Client: The target is a bacterial 8-oxo-dGTP diphosphatase: MGNSKPHFNVAAAIILKNDRVLITKRLKGSHLEGFWEFPGGKQEKGESLEDCLEREIDEELGLKIRANNSLLIVNHDYGFKSISLYVFGCTIIAGEPRALQCLEIRWVDPADLEKFEFPPPDLKIIELLNL

The starting nanobody, numbered sequentially, is: DVQLVESGGGLVQPGGSLRLSCAASGDISGINYFGWYRQAPGKQRELVATILRRGTTEYADSVKGRFTISRDNAKNTVYLQMNSLRPEDTAVYYCNALEITRSTEFINYWGQGTLVTVSS

This is the structural model for those sequences.
């Protein structure tokens, strides 16, 4: 019954522009190398999930966003760790995204997201975006 | 426009059960998901459970295994079955519907809330 493996809170952004959503490709050498994901990162001690997301998007993409309300929580167990993925709708405040800490960025029509390989928790975000 | 009306709140003893209902009316054809949020006194509103258009459900860790979200499409009603209730579950519960437009808008619709009090 004990919780002996690490658990992380992770924030992820849905950033929409011109009917497309922003996705990023993970850096080589990372867990799930070469997979696409919705941009975000792990919550650090002492910050809100919104602050985490705004910080991570600035660091990874150089993009200034505002995280709105949480839209979805996806819990996932990788075996060696577990996560709670908090998904936020986000508004662009300023800037254009640049691939600062990822291999590639892409603006994708939500209907085309199935053509990209995503980690299991991110598949729920794809379901949210497609009617 | 979408309207949401919650019902089913009340006073219940620890270990008890309640079922909340959320009746949705108006043009719900564009709704991406329905959700339940709660807000305890002095705390921020938190997401409890969601049900996506295609029926996928997700839960906050604090309620997983005790709460079940479901929907009856014929009645346009979303339910939250709350079992094994604890004093920490005391809050105003809000129904939420989300529309994500292709023109980059996140449109949230909220009910007025229903109070759940768990106390001996």
């Amino acid at each position: 019954m004990g919780n002996s493996k690490p658990h992380f809170n992770v924030a992820a952004a849905i950033i929409l522009k011109n009917d497309r959503v922003l996705i990023t490709k993970r850096l080589k050498g990372s867990h799930l190398e070469g997979f696409w994901e919705f941009p975000g990162g792990k919550q650090e001690k002492g910050e809100s999930l919104e602050d985490c997301l705004e910080r991570e998007i600035d660091e990874e993409l150089g993009l200034k966003i505002r995280a709105n309300n949480s839209l979805l929580i996806v819990n996932h167990d990788y075996g060696f760790k577990s996560i709670s993925l908090y998904v936020f709708g986000c508004t662009i405040i300023a800037g254009e995204p640049r691939a600062l800490q990822c291999l590639e960025i892409r603006w994708v029509d939500p209907a085309d997201l199935e053509k990209f390989e995503f980690p299991p928790p991110d598949l729920k975000i794809i379901e949210l975006l497609n009617l | 426009d979408v309207q949401l009306v919650e019902s089913g709140g009340g006073l219940v003893q620890p270990g008890g059960s309640l079922r909340l209902s959320c009746a949705a009316s108006g043009d719900i054809s564009g709704i991406n998901y329905f959700g339940w949020y709660r807000q305890a006194p002095g705390k921020q509103r938190e997401l409890v459970a969601t049900i996506l258009r295609r029926g996928t459900t997700e839960y906050a860790d604090s309620v997983k295994g005790r709460f079940t979200i479901s929907r009856d499409n014929a009645k346009n009603t979303v339910y939250l079955q709350m079992n094994s209730l604890r004093p920490e579950d005391t809050a105003v519960y809000y129904c939420n519907a989300l529309e994500i437009t292709r023109s980059t808008e996140f449109i949230n619709y909220w009910g007025q809330g229903t109070l759940v009090t768990v106390s001996s």

Where do they meet?

Consultant: The site spans the target's strand residues Ile14, Leu16 and Asn69 to Asn75, and its C-terminal stretch from Lys124 to Leu131. All three binder CDRs and some framework take part. Every complex here is a model, and every binding outcome a prediction.

Client: What does T50H/L52V do to the binder?

Consultant: In CDR2, Thr50 rests on the target's Leu72, and Leu52 on its Glu127 and Leu128. Predicted binding is greatly reduced. With no reliable pose, neither replacement can be singled out.

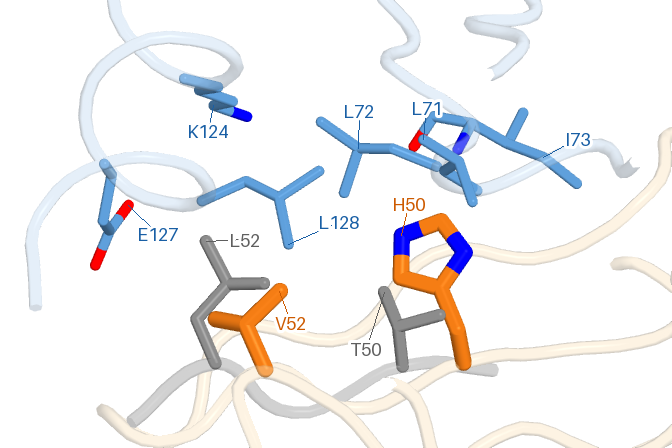
T50H/L52V near target Leu72, Glu127 and Leu128, with old side chains gray, new ones orange and target residues blue. Here and below, any dashes link polar atoms that lie close in one sampled model; the discussion ignores those that don't recur across predictions.

Client: And S103G/T104S, in CDR3?

Consultant: Ser103 grazes the target's Asp19, while Thr104 lies against its Leu16 and Lys17. Predicted binding is improved, making this the parent sequence, the baseline for comparison. Ser104 keeps that packing and adds hydrogen bonds to the target's Asn18 backbone and Asp19. Flexible glycine and unbranched serine may together let the loop settle closer.

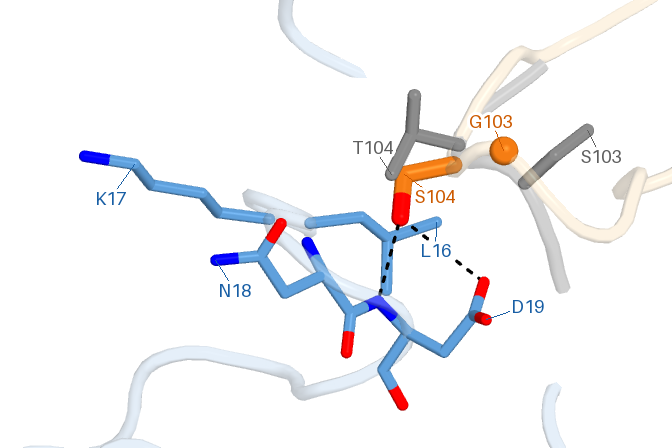
S103G/T104S beside target Leu16 to Asp19.

Client: What about E58A/F106I?

Consultant: Glu58 in CDR2 touches target Leu72 and Val74 and forms a salt bridge with Lys124. Phe106 in CDR3 covers target Ile14, Leu16, Leu71 and Gly89. This variant is expected to be a much weaker binder. The bridge disappears, and Ile106 reaches only Leu16 and Leu71; either loss could matter.

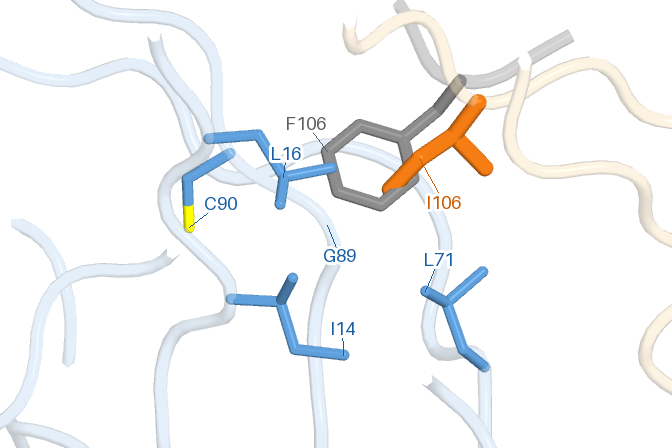
F106I near target Ile14, Leu16, Leu71 and Gly89.

Client: Suppose we try E105L/F106I?

Consultant: Glu105 has no lasting contact, unlike its neighbor Phe106. Predicted binding is reduced. Leu105 also finds no partner, and Ile106 holds only target Leu16, suggesting a poorly filled hydrophobic patch.

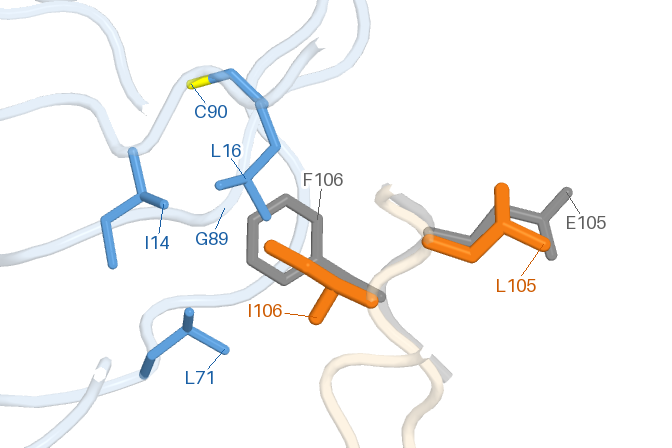
E105L/F106I near target Ile14, Leu16 and Leu71.

Client: How does S104N fare?

Consultant: Ser104 hydrogen-bonds to the target's Asn18–Asp19 loop. The variant is expected to be a weaker binder. Asn104 keeps only the bond to the Asp19 backbone, and binder Tyr37 and Asn108 both lose target Asn69. The longer amide probably fits this loop less well.

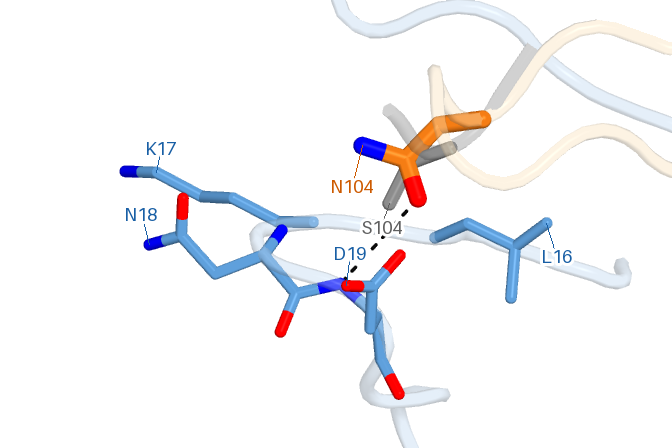
S104N beside target Leu16 to Asp19.

Client: And F106I alone?

Consultant: This isolates the ring spanning target Ile14, Leu16, Leu71 and Gly89. Predicted binding is reduced. Isoleucine misses Ile14 and Gly89, and new packing by binder Leu98 and Ile100 does not compensate. The patch seems to need reach as well as hydrophobicity.

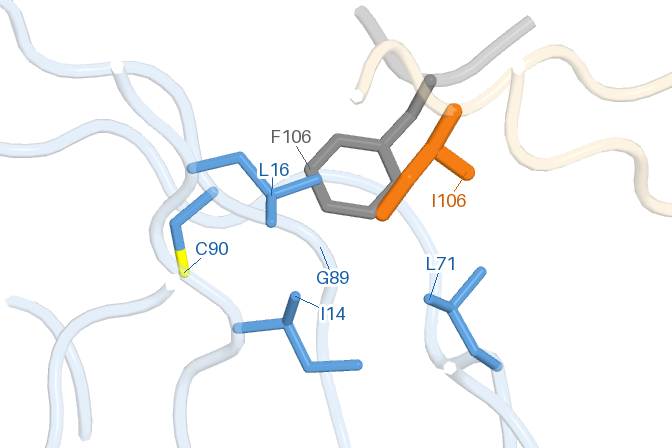
F106I near target Ile14, Leu16, Leu71 and Gly89.

Client: What happens with L98K/G103P?

Consultant: In CDR3, Leu98 leans on target Leu71, and Gly103 skims Asp19. A much weaker binder is expected, and no dependable pose emerges. A charge against leucine, or proline stiffening the loop, could be responsible.

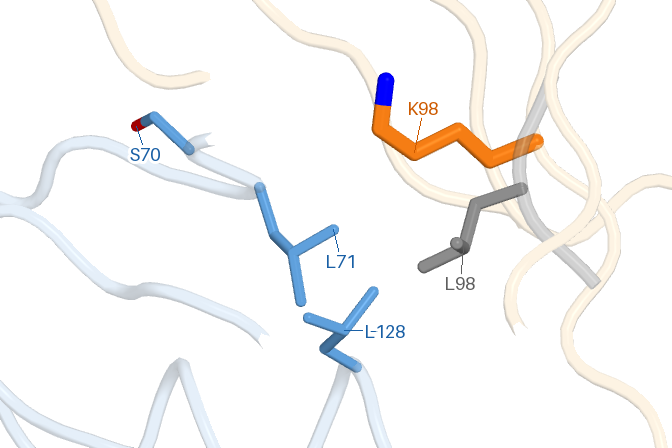
L98K near target Ser70, Leu71 and Leu128.

Client: How about F106Y/N108S?

Consultant: Phe106 fills the hydrophobic patch, and Asn108 hydrogen-bonds to target Asn69. Predicted binding is reduced. Tyr106 gains a hydrogen bond to the target's Ile14 backbone but loses Leu71, while Ser108 hardly reaches Asn69. The new bond apparently cannot offset the losses.

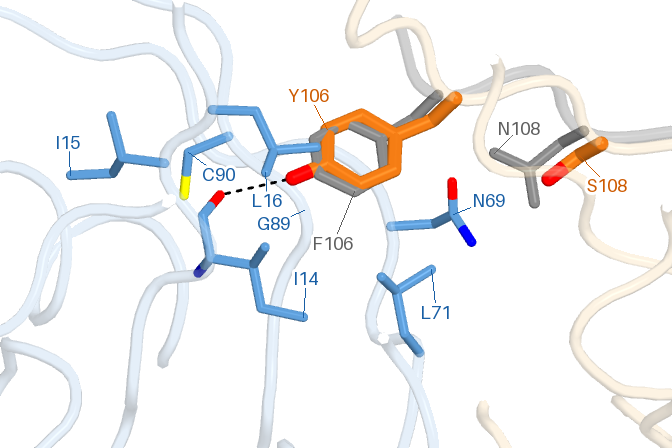
F106Y/N108S near target Ile14, Leu16, Asn69 and Leu71.

Client: What of I31Y/N32F, in CDR1?

Consultant: Ile31 brushes target Leu131; Asn32 packs against it and hydrogen-bonds to the Leu128 backbone. The variant is expected to be a weaker binder. Neither ring makes lasting contact, and phenylalanine's side chain cannot supply that bond, which may explain the decline.

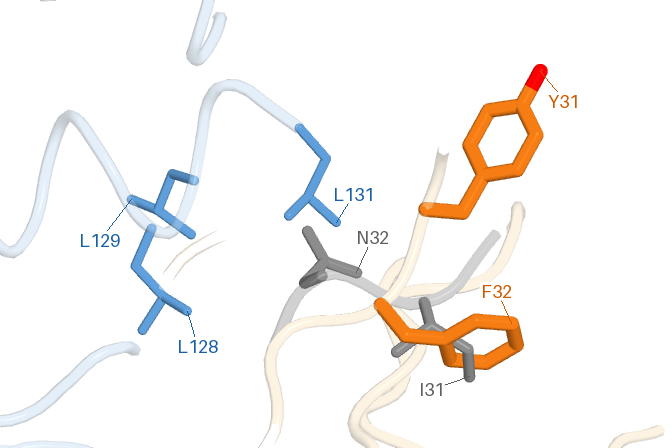
I31Y/N32F near target Leu128, Leu129 and Leu131.

Client: And I100T?

Consultant: Ile100 in CDR3 only lightly touches target Leu16, Leu128 and Leu129. Predicted binding is sharply reduced. Thr100 loses Leu16, as does binder Ser104, which also gives up its bond to the target's Asp19 backbone. Isoleucine may brace the loop among these leucines better than a smaller, polar residue can.

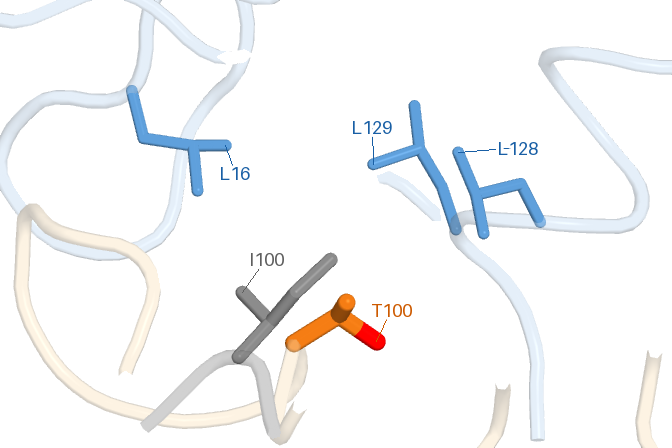
I100T near target Leu16, Leu128 and Leu129.

Client: What does G103W/S104I do?

Consultant: Gly103 sits lightly against target Asp19, and Ser104 hydrogen-bonds to that loop. Predicted binding is greatly reduced, with no trustworthy pose. Added bulk and the missing hydroxyl are both plausible causes.

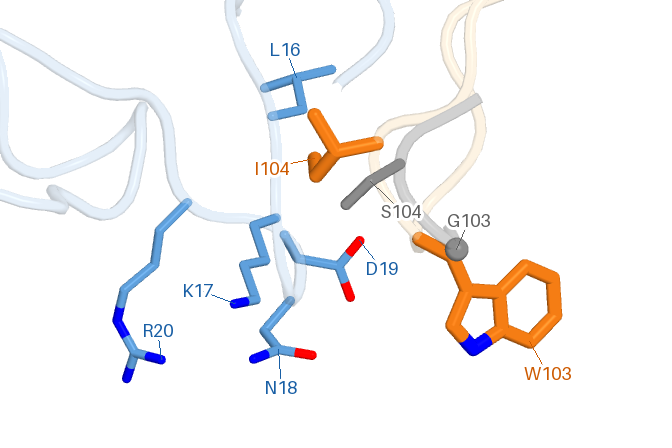
G103W/S104I laid onto the parent sequence's pose, beside target Leu16 to Arg20.

Client: What about T56Q/R102T?

Consultant: Thr56 in CDR2 contacts target Lys124 and hydrogen-bonds to Glu127; Arg102 in CDR3 grazes Asp19. A weaker binder is expected. Gln56 still touches Glu127 but loses the bond and Lys124, while Thr102 remains marginal. The short hydroxyl side chain at 56 may fit better, though its effect is not isolated.

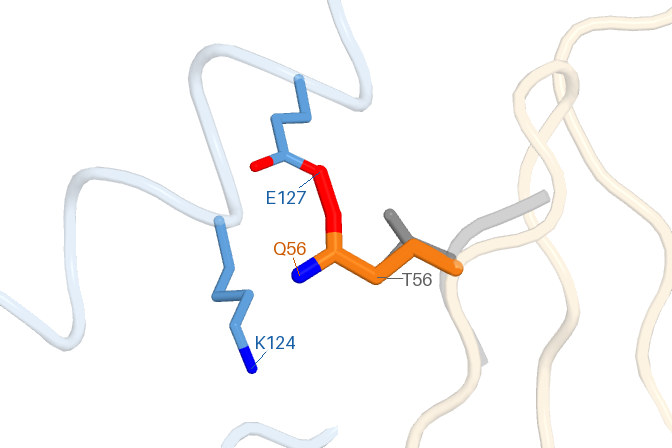
T56Q near target Lys124 and Glu127.

Client: And L52F?

Consultant: Leu52 lies against the target's helix at Glu127 and Leu128. Predicted binding is reduced. Phe52 keeps both and adds target Leu72, so the contacts do not explain the result.

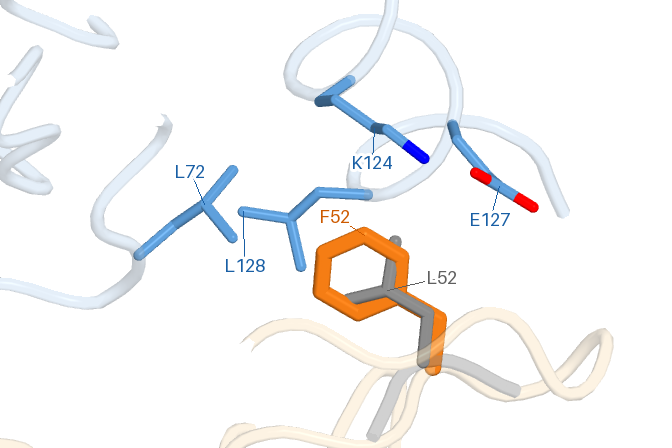
L52F near target Leu72, Glu127 and Leu128.

Client: How does E58A/I107L fare?

Consultant: Glu58 makes the salt bridge to target Lys124, and Ile107 in CDR3 has no stable contact. This variant is expected to be a stronger binder and becomes the parent sequence. Ala58 hardly touches the target, and Leu107 stays clear. However, the binder's Thr57 backbone now bonds to Lys124, its Asp61 bonds to target Ser84, and its Ile100 packs against target Leu129. The interface may have resettled, but neither replacement can take sole credit.

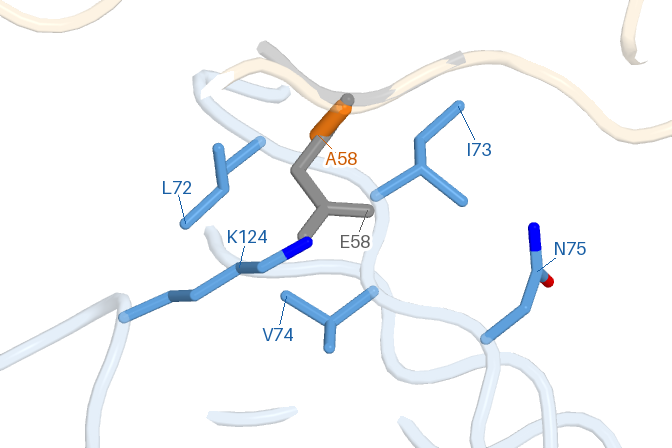
E58A near target Leu72, Ile73, Val74 and Lys124.

Client: What about A58D/L107V?

Consultant: Ala58 skims target Leu72, Ile73 and Lys124, while Leu107 has no steady partner. Predicted binding is greatly reduced. Asp58 forms a salt bridge with Lys124, Val107 stays clear, and binder Asp61 loses target Ser84. Burying an acid near hydrophobic residues may cost more than the bridge returns, or valine may alter CDR3.

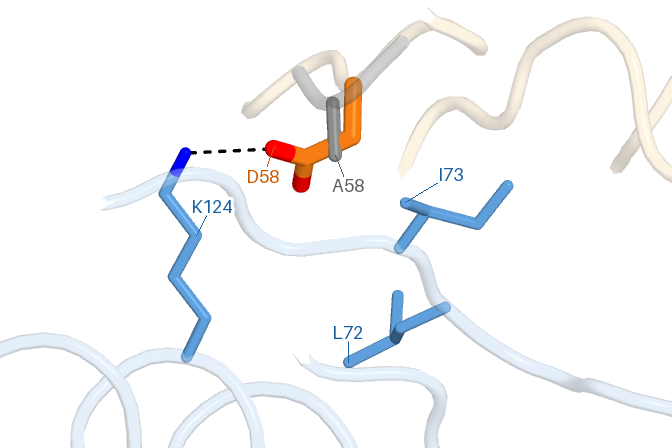
A58D near target Leu72, Ile73 and Lys124.

Client: And Y33A?

Consultant: Tyr33 in CDR1 packs against target Leu71 and Leu128 and hydrogen-bonds to the Leu71 backbone. The variant is expected to be a much stronger binder, and it becomes the parent sequence. Ala33 only brushes Leu128, which binder Leu98 now packs against, while binder Asp61 loses its bonds to target Asn75 and Ser84. Despite its contacts, the tyrosine may have crowded the interface.

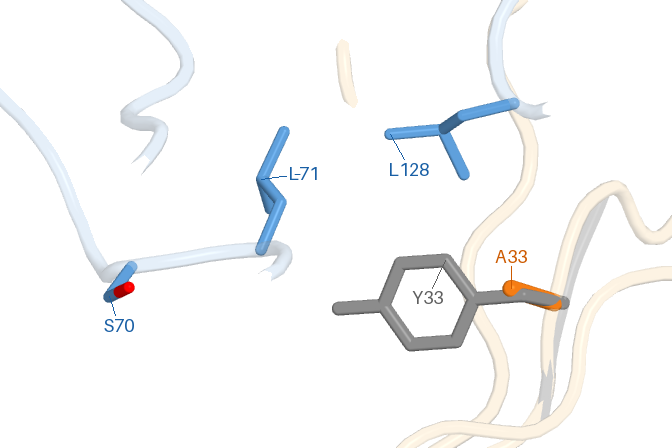
Y33A near target Ser70, Leu71 and Leu128.

Client: What does L52A/G103M do?

Consultant: Leu52 contacts target Glu127 and Leu128, and Gly103 grazes Asp19. Predicted binding is reduced. Ala52 loses Leu128, Met103 adds no contact, and binder Ser104 loses hydrogen bonds to Asp19. Thinner packing or a disturbed loop could each account for it.

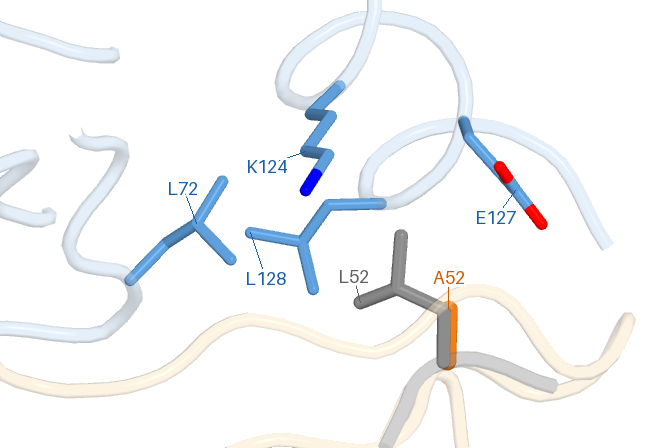
L52A near target Leu72, Glu127 and Leu128.

Client: Which design is best overall?

Consultant: The one carrying Y33A/E58A/S103G/T104S/I107L has a confidently modeled interface and is expected to be a much stronger binder than the starting nanobody: DVQLVESGGGLVQPGGSLRLSCAASGDISGINAFGWYRQAPGKQRELVATILRRGTTAYADSVKGRFTISRDNAKNTVYLQMNSLRPEDTAVYYCNALEITRGSEFLNYWGQGTLVTVSS

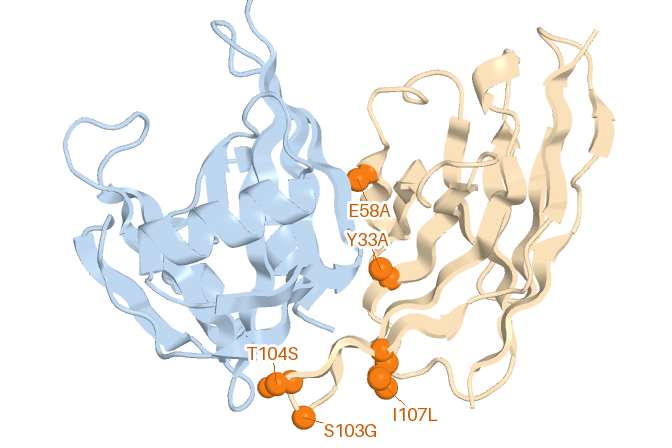
The final complex, with the target pale blue, the binder pale orange and the side chains that differ from the start as orange spheres.

Client: So what does this target want from a binder?

Consultant: The predictions favor hydrophobic coverage around the target's Leu16, Leu71 and Leu128: phenylalanine at binder position 106, isoleucine at 100, and leucine at 52 and probably 98. Binder Leu47 and Thr50 cover target Leu72.

Around that core they favor compact hydrogen-bonding residues. Binder Ser104, next to Gly103, meets the target's Asp19 loop; Thr56 meets Glu127, Asn32 the Leu128 backbone, and Asn108 meets Asn69.

They favor alanine over tyrosine at binder position 33, and accept alanine at 58 alongside Leu107, so a salt bridge to target Lys124 appears dispensable. They argue against threonine at 100, isoleucine at 106, phenylalanine at 52, asparagine at 104, and probably bulk or rigidity at 103.